# Reshaping a nanobody against a redoxin domain protein

The target was a redoxin domain-containing protein from Maridesulfovibrio, possibly represented here by a single domain. The binder was a 122-residue nanobody.

Target sequence: MNKLIPTFLLLAIFLGTAAYAEPPQKGDPFPNITLSGKLSAAQQNYLGINEDGPLNIAAIDAEFIIIEIYSMYCPHCQKEAPAVNNLYDKLKNSKTGNRMKLIGIGAGNSEFEIDFFKKKYKIKFPLFEDGDLSIHTATGEAGTPHFFLIHNINGKLKTVYSHKGRMGNPVDFLKSLKEAAGI

Starting nanobody: QVQLQESGGGLVQAGGSLRLSCAASGNIYIIILSGWYRQAPGKEREFVASINLIGGTRYADSVKGRFTISRDNAKNTVYLQMNSLKPEDTAVYYCAVAAILDDSGVPLRRYWGQGTQVTVSS

The predicted pose of the binder on its target:
Amino acid sequence: MNKLIPTFLLLAIFLGTAAYAEPPQKGDPFPNITLSGKLSAAQQNYLGINEDGPLNIAAIDAEFIIIEIYSMYCPHCQKEAPAVNNLYDKLKNSKTGNRMKLIGIGAGNSEFEIDFFKKKYKIKFPLFEDGDLSIHTATGEAGTPHFFLIHNINGKLKTVYSHKGRMGNPVDFLKSLKEAAGI
Amino acid sequence: QVQLQESGGGLVQAGGSLRLSCAASGNIYIIILSGWYRQAPGKEREFVASINLIGGTRYADSVKGRFTISRDNAKNTVYLQMNSLKPEDTAVYYCAVAAILDDSGVPLRRYWGQGTQVTVSS
Repeated sequence: MNKLIPTFLLLAIFLGTAAYAEPPQKGDPFPNITLSGKLSAAQQNYLGINEDGPLNIAAIDAEFIIIEIYSMYCPHCQKEAPAVNNLYDKLKNSKTGNRMKLIGIGAGNSEFEIDFFKKKYKIKFPLFEDGDLSIHTATGEAGTPHFFLIHNINGKLKTVYSHKGRMGNPVDFLKSLKEAAGI
Repeated sequence: QVQLQESGGGLVQAGGSLRLSCAASGNIYIIILSGWYRQAPGKEREFVASINLIGGTRYADSVKGRFTISRDNAKNTVYLQMNSLKPEDTAVYYCAVAAILDDSGVPLRRYWGQGTQVTVSS
């Protein structure tokens, strides 16, 4: 009656077809990524750091971190740039900006592409490279643009908002971020 | 949908050479990064080499000076020239591209090939 056990060989075939990881969702841990990029003194002050070397994301001096995953080559990201600048301006002009800081990560973009995008679209917030797609891979290979809101609880990173695609109206988007953050 | 067709794998003696090819097809607006990864049995998939849209290349330290990545944009094809092969280069080699599929502003996505076996005998 127990002579049919050797059929488990077929199960091994399915391990090689697993899909890539998905982007973190509300409630998920956020990966402890390392950020690379040249920061001006003003950008170092904005992030509350004292160095221009590789930066653990948890070292950003903010309770909440807004992350845009973008690419210089993405047409939606190019069109979105003015709205993300507007979001930055609204944060800077409010009490929320003391608790919530905005960064961008250029999926598949080297320092050159980061600098070109910054200059072309007059980006006001810090941009970081991801030229080897290691951050994009670690954060679930999200289609661009993608927005995360991360709660930094004493170095422990929790995803509290995950938004696929363009933000829409920056005022309404900031309201959604504040609701997700509970502030 | 993107399809990646890998070729050029096989069995080779240590010190030998192989050239891998990866042809991308489908409704592709732009490929911003093409790369090669490898996975030996019981190990995690690891980065080998990449080439970006502007021709910038990156290599894993273990392959620098031995492997060369290149591309033919007219054919949407990326190549990996592997010289001075060692037994530790034995793995399944995967092609990957980061691409945007049409100019209507669809998101950037990663696409993977099925893999091609490279075996380096002593």

The site on the target combined loops carrying Tyr73, Cys74, Asp132, Leu133 and Glu141 to Thr144 with the helical residues His76, Phe112, Glu113, His136 and Thr137. Strands supplied Ala107, Gly108 and Lys164. The nanobody met this surface with its binding loops, CDR1, CDR2 and CDR3. Numbering is sequential along each chain and follows no antibody scheme.

All structures and binding outcomes came from prediction, with nothing measured in the lab. Each design was made from, and compared with, the best one so far, called the incumbent.

## 1. Pro107Ser

Pro107, in the nanobody's CDR3, rested against target Gly143. With serine in its place, computed binding went up, and this design became the incumbent. Ser107 kept that contact and also reached target Thr144. Removing the proline ring may have let the backbone fit this target loop more closely.

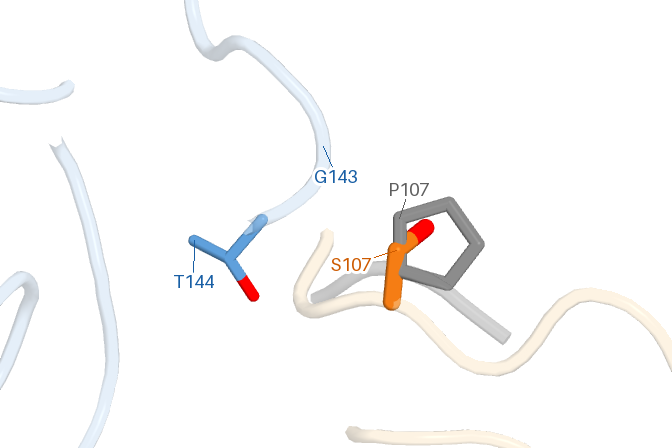
Pro107Ser, with the old side chain in gray, the new one in orange, and target Gly143 and Thr144 in blue. Dashes in these pictures mark polar contacts in a single prediction; only those that persist from model to model count as bonds in the text.

## 2. Arg110Tyr

Arg110 of CDR3 lay against target Leu133 and hydrogen-bonded to target Thr137. Predicted binding was far weaker with tyrosine, and the incumbent stayed. The nanobody could not be placed reliably, leaving its new contacts unknown. A rigid ring may have been a poor substitute for arginine's flexible stem and charged tip.

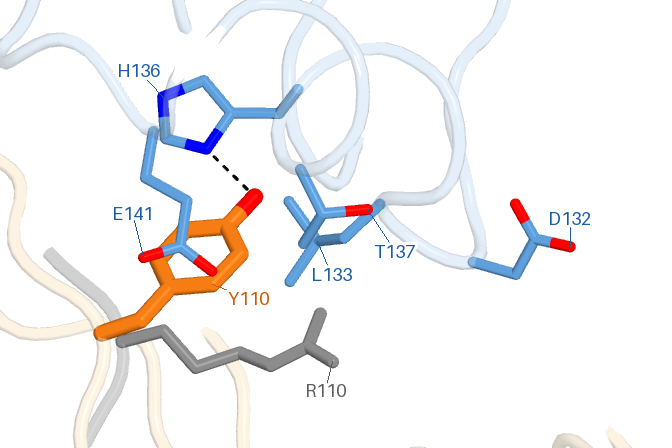
Arg110Tyr near target Leu133, His136, Thr137 and Glu141.

## 3. Ile30Leu + Leu108Thr

Ile30 of CDR1 touched target Tyr73, while Leu108 of CDR3 sat against target Ala107 and Thr144, with a backbone hydrogen bond to the latter. The modelled interface deteriorated sharply, so neither change was kept.

Leu30 still met target Tyr73 and Thr108 hydrogen-bonded to target Thr144, but the packing at position 108 was gone, and binder Ile32 lost target Gly108. Lost nonpolar contact was a plausible cause, although the two changes could not be separated.

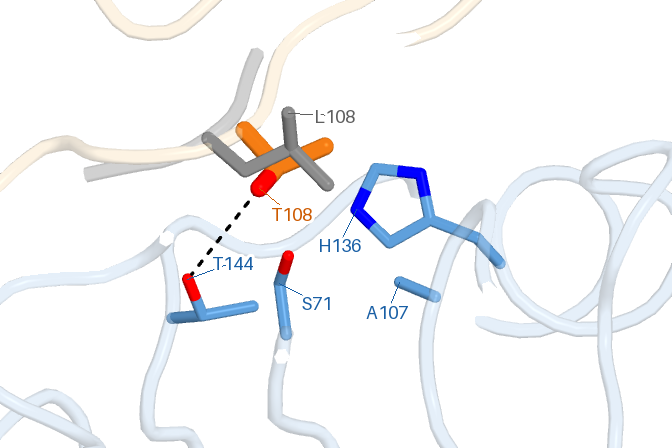
Leu108Thr with target Ser71, Ala107, His136 and Thr144.

## 4. Ile32Val + Ser107Pro

This design shortened CDR1's Ile32, which contacted target Tyr73 and Gly108, and restored proline at binder position 107, where serine met target Gly143 and Thr144. It was far inferior by the score and was discarded. No dependable binding arrangement emerged. Undoing the earlier gain probably contributed, while valine's share remained unknown.

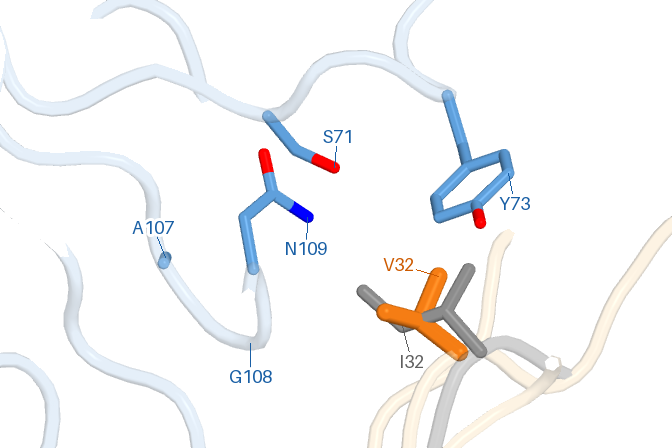
Ile32Val beside target Ser71, Tyr73 and Gly108.

## 5. Ile54Glu

In CDR2, Ile54 leaned on target Phe112 and Glu113. Computed binding went down with glutamate, and isoleucine was retained. Glu54 lost that packing and brought its negative charge close to target Glu113, suggesting that repulsion had compounded the loss of a hydrophobic contact.

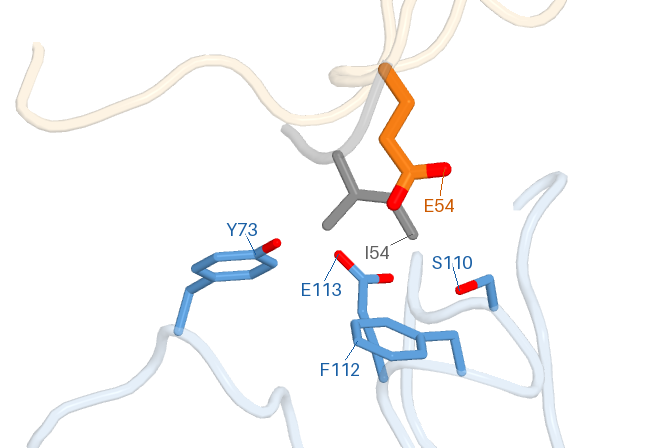
Ile54Glu next to target Phe112 and Glu113.

## 6. Leu33Val + Arg110Ile

Leu33 of CDR1 contacted target Asp132 and Leu133, while binder Arg110 touched target Leu133 and hydrogen-bonded to Thr137. Replacing both gave weaker predicted binding, and the incumbent stood.

Val33 met target Gly108 and Leu133, and Ile110 lay against target Leu133, His136 and Glu141. Binder Tyr37 gained a hydrogen bond to the backbone of target Asp132, a residue that binder Phe47 now touched too. These additions may not have repaid the loss of arginine's hydrogen bond, though either change could have been responsible.

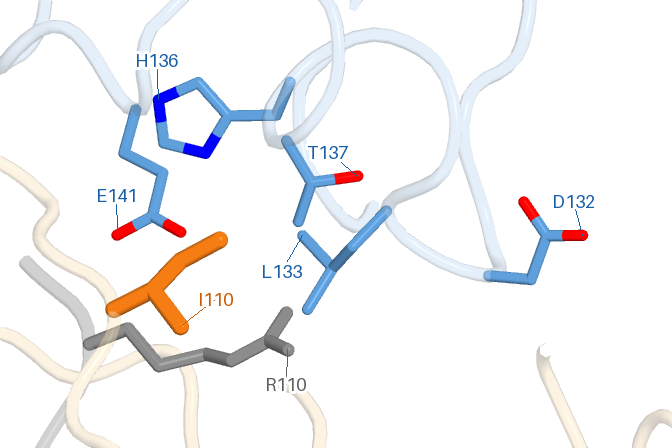
Arg110Ile among target Leu133, His136, Thr137 and Glu141.

## 7. Leu108Arg

Here a long, charged side chain replaced binder Leu108, the neighbour of target Ala107 and Thr144. Computed binding went down steeply, and the change was dropped. The prediction offered no trustworthy placement. Burying a charge without a partner is costly, which may explain why arginine did not suit leucine's place.

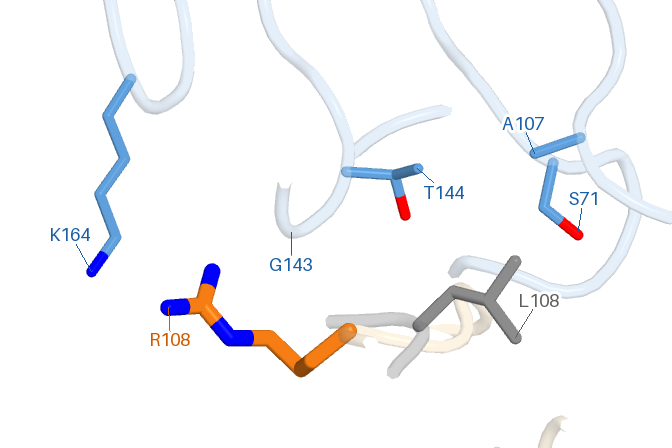
Leu108Arg laid onto the incumbent's pose, with target Ala107, Thr144 and Lys164.

## 8. Ile32Asn

Binder Ile32 presented a nonpolar surface to target Tyr73 and Gly108. The asparagine design was inferior by the score and was set aside.

Asn32 still touched target Tyr73 and hydrogen-bonded to target Ser71, Asn109 and the Gly108 backbone. Binder Leu108 gained a backbone-to-backbone bond with target Thr144 but lost target Ala107; binder Trp112 reached target Glu141, and binder Ser107 left target Gly143. Polar groups must give up water to bond across an interface, so the new bonds may have been worth less than the lost packing.

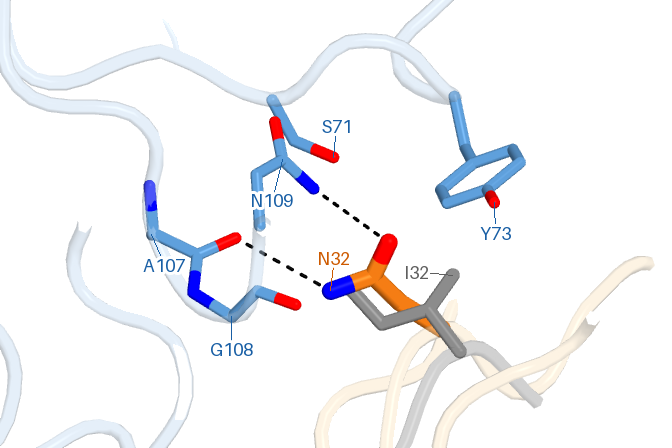
Ile32Asn with target Ser71, Tyr73, Gly108 and Asn109.

## 9. Leu108Lys

Lysine was tried where binder Leu108 met target Ala107 and Thr144. Predicted binding was much weaker, so leucine remained. As with arginine, the complex was too uncertain to read contacts from. Lysine's hydrocarbon stem apparently could not stand in for a branched, uncharged side chain.

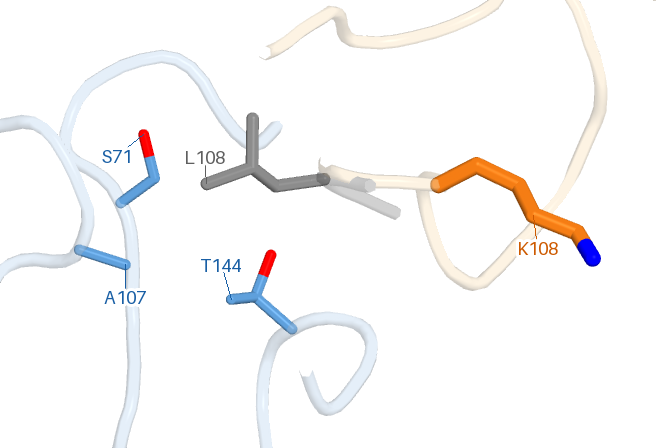
Leu108Lys superimposed on the incumbent's pose, near target Ser71, Ala107 and Thr144.

## 10. Leu108Ser

This change exchanged the same binder leucine, lying against target Ala107 and Thr144, for a small polar residue. The modelled interface deteriorated, and the incumbent held.

The nanobody shifted, Ser108 only grazed target His136 and Ala142 to Thr144, and binder Ile32 lost target Gly108. Since serine is neutral, avoiding charge seemed insufficient: the position probably needed hydrophobic bulk.

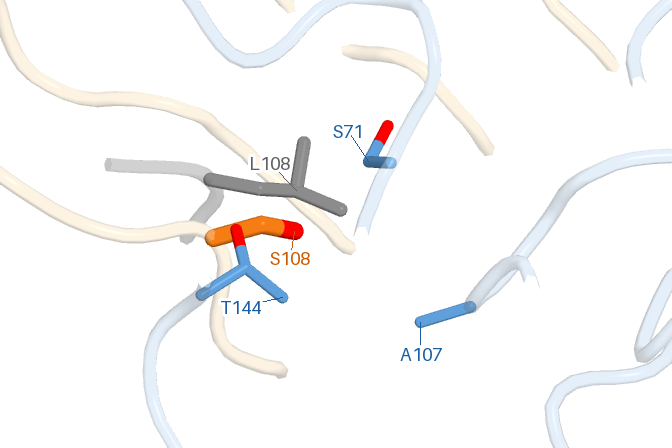
Leu108Ser beside target Ser71, Ala107 and Thr144.

## 11. Leu108Gly + Tyr111Asn

Within CDR3, this design removed the Leu108 side chain from target Ala107 and Thr144 and replaced Tyr111, which only brushed target Tyr20. It proved far inferior by the score and went no further. No reliable pose was found. Losing leucine fitted the earlier results as an explanation, but a contribution from Tyr111Asn could not be excluded.

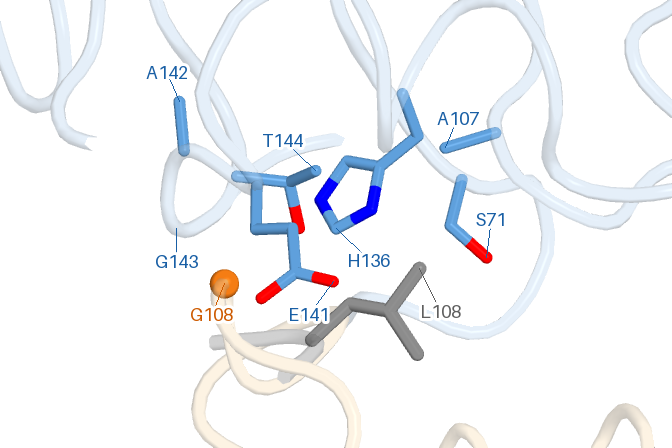
Leu108Gly laid onto the incumbent's pose, with target Ala107, His136 and Glu141 to Thr144.

## 12. Leu53Tyr + Ile54Leu

Adjacent CDR2 residues changed together: Leu53, which touched target Tyr73, and Ile54, which touched target Phe112 and Glu113. Predicted binding was stronger, and both changes joined Ser107 in the new incumbent.

Tyr53 and Leu54 kept the same partners, while binder Ser107 lost target Gly143, so the contacts alone did not explain the gain. An aromatic neighbour for target Tyr73 or a better fit against target Phe112 might have helped, but neither change was tested alone.

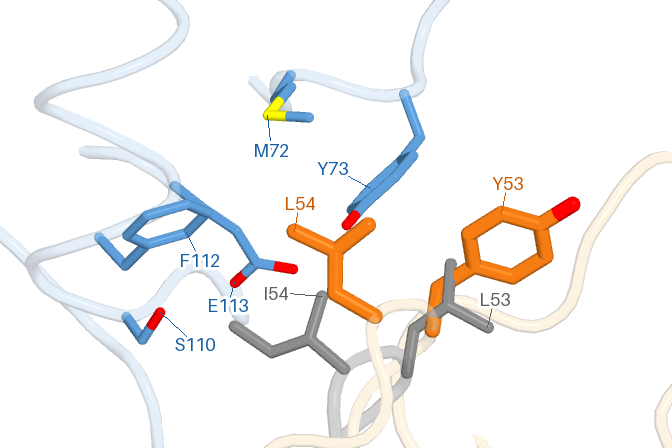
Leu53Tyr + Ile54Leu with target Tyr73, Phe112 and Glu113.

## 13. Tyr29Leu

Tyr29 of CDR1 rested on target Pro75. When leucine replaced it, the modelled interface improved, making this design the incumbent.

Leu29 itself had no consistent contact with the target. In CDR3, however, Asp103 gained a backbone hydrogen bond to target His76, and Ser107 reached target Cys74. The benefit may have been indirect, with the smaller side chain allowing CDR3 to settle.

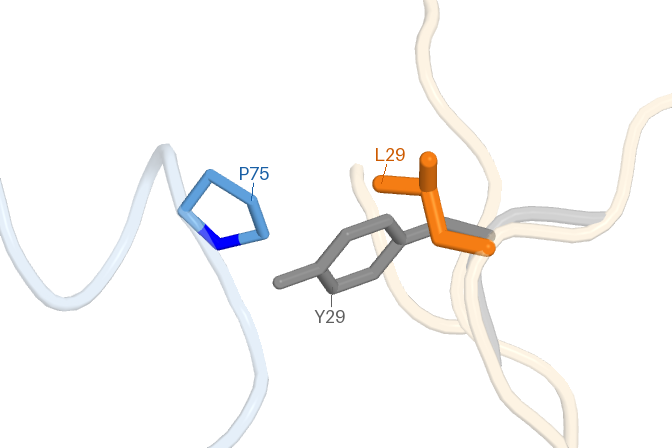
Tyr29Leu near target Pro75, with the previous nanobody laid onto the new pose.

## 14. Arg110Ser

By now, binder Arg110 lay along target Leu133, His136 and Glu141, hydrogen-bonded to His136 and Thr137, and formed a salt bridge with Glu141. With serine, computed binding went far down, and arginine stayed.

The pose moved, and Ser110 retained only a contact with target Glu141, although binder Leu33 gained target Asp132. Serine presumably lacked both the reach and the charge to sustain arginine's network.

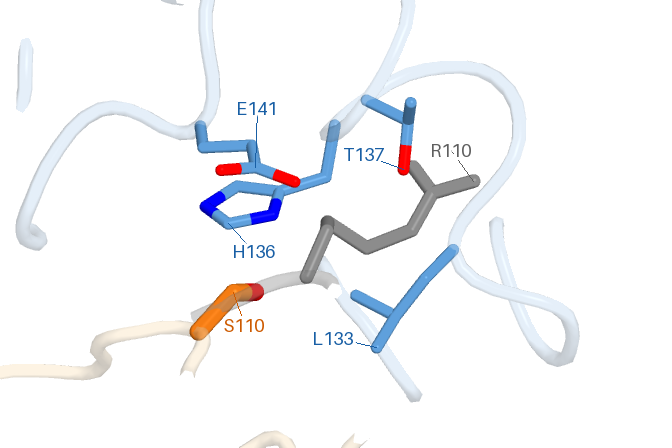
Arg110Ser with target Leu133, His136, Thr137 and Glu141.

## 15. Asp103Leu

Asp103 of CDR3 hydrogen-bonded through its backbone to target His76. Predicted binding was about the same with leucine, and the incumbent was retained. Leu103 made the same bond, which probably explained why such different side chains were tolerated.

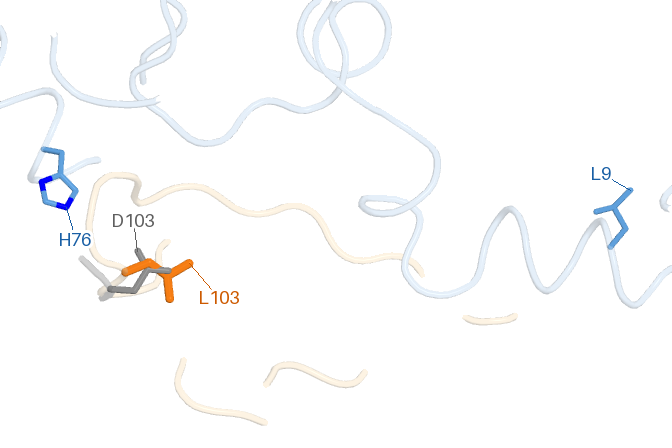
Asp103Leu near target Leu9 and His76.

## 16. Arg110Asn

A neutral amide replaced binder Arg110, which engaged target Leu133, His136, Thr137 and Glu141. The modelled interface deteriorated greatly, and the change was rejected.

Asn110 hydrogen-bonded to target His136 and touched target Glu141, and binder Leu33 again gained target Asp132. The salt bridge and the links to target Leu133 and Thr137 were missing, suggesting that polarity alone could not replace arginine's length and charge.

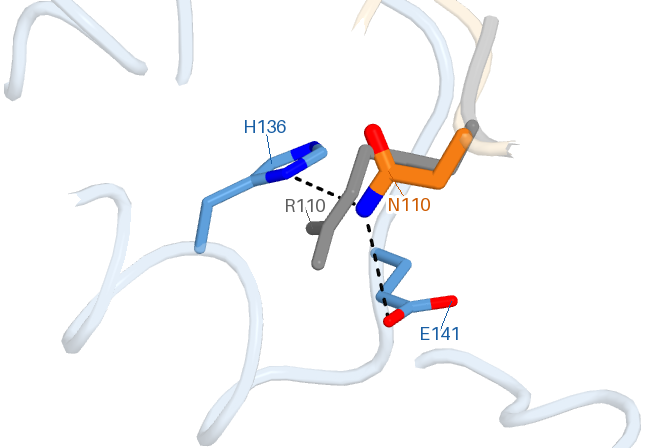
Arg110Asn beside target His136 and Glu141, with the incumbent laid onto the new pose.

## 17. Tyr53Asp + Gly105Asp

Binder Tyr53 lay against target Tyr73, while Gly105 of CDR3 skimmed target His76 and Gly165. With aspartate at both positions, the design was inferior by the score and was not carried forward.

Asp53 hydrogen-bonded to target Tyr73 but sat near the negative target Glu113, with which binder Leu54 lost contact. Asp105 only brushed target His76, Lys164 and Gly165, and binder Arg109 came near the likewise positive Lys164. Repulsion was a likely factor, though neither change was isolated.

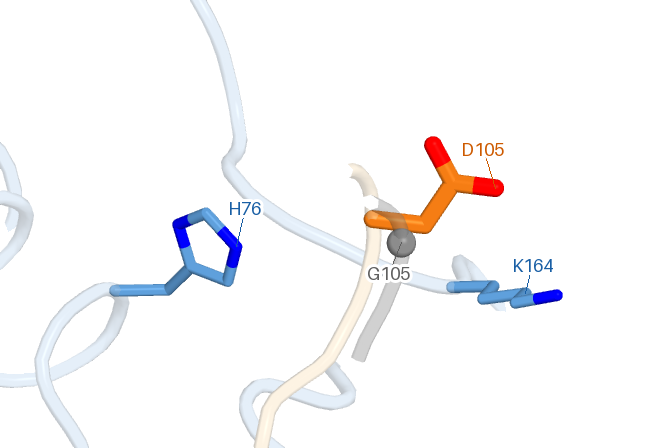
Gly105Asp with target His76 and Lys164.

## 18. Gly105Tyr

A large aromatic residue replaced binder Gly105, which had only marginal contact with target His76 and Gly165. Computed binding was essentially unchanged, so the incumbent stayed. Tyr105 made glancing contacts with target His76, Thr144, Pro145, Lys164 and Gly165, suggesting room for a ring but no snug pocket.

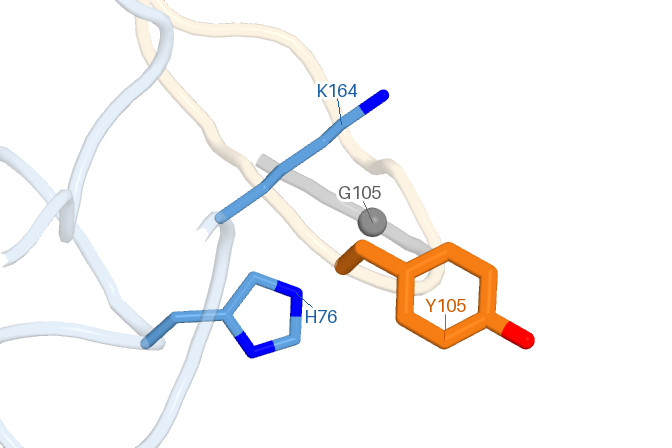
Gly105Tyr with target His76 and Lys164.

## The overall best design

Design 13 was the best, carrying Tyr29Leu + Leu53Tyr + Ile54Leu + Pro107Ser. Its predicted binding was far stronger than the starting nanobody's, and its interface was modelled with confidence.

Final nanobody: QVQLQESGGGLVQAGGSLRLSCAASGNILIIILSGWYRQAPGKEREFVASINYLGGTRYADSVKGRFTISRDNAKNTVYLQMNSLKPEDTAVYYCAVAAILDDSGVSLRRYWGQGTQVTVSS

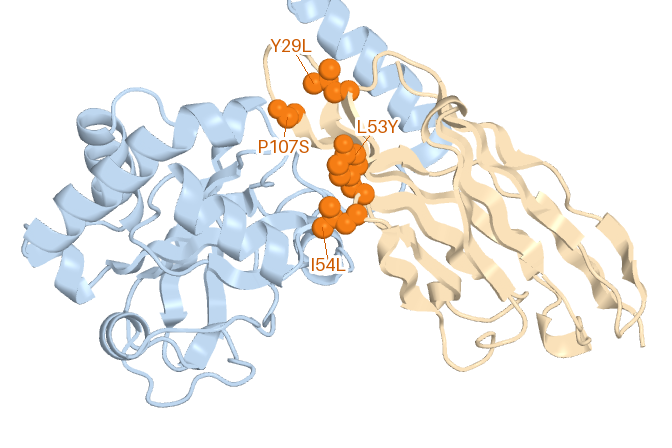
The whole final complex, with the target in pale blue, the nanobody in pale orange and the side chains that differ from the start as orange spheres.

## What this target wants from a binder

The predictions most clearly favored two CDR3 residues present from the start. Leu108 supplied hydrophobic bulk against target His136 and Thr144, and Arg110 offered a long, positive side chain to target Leu133, His136, Thr137 and Glu141. Beside them, serine was preferred to proline at binder position 107, where it finally touched target Cys74 and paired backbones with target Thr144.

Around target Tyr73, the favored arrangement was nonpolar or aromatic, comprising binder Ile30, Ile32, Tyr53 and Ile100, with binder Leu54 against target Phe112 and Glu113. Tyr53 and Leu54 were supported only as a pair, and leucine's advantage at binder position 29 seemed indirect. Binder Arg58 formed a salt bridge with target Asp132, and binder Val106 and Trp112 added contacts, but these, like Ile100, were never varied. Binder positions 103 and 105 accepted leucine and tyrosine, respectively, without benefit.

The predictions argued against small, polar or charged residues at binder position 108, against replacing Arg110, and against acidic side chains near target Glu113. At binder position 32, they favored keeping isoleucine's hydrophobic packing over trading it for extra hydrogen bonds.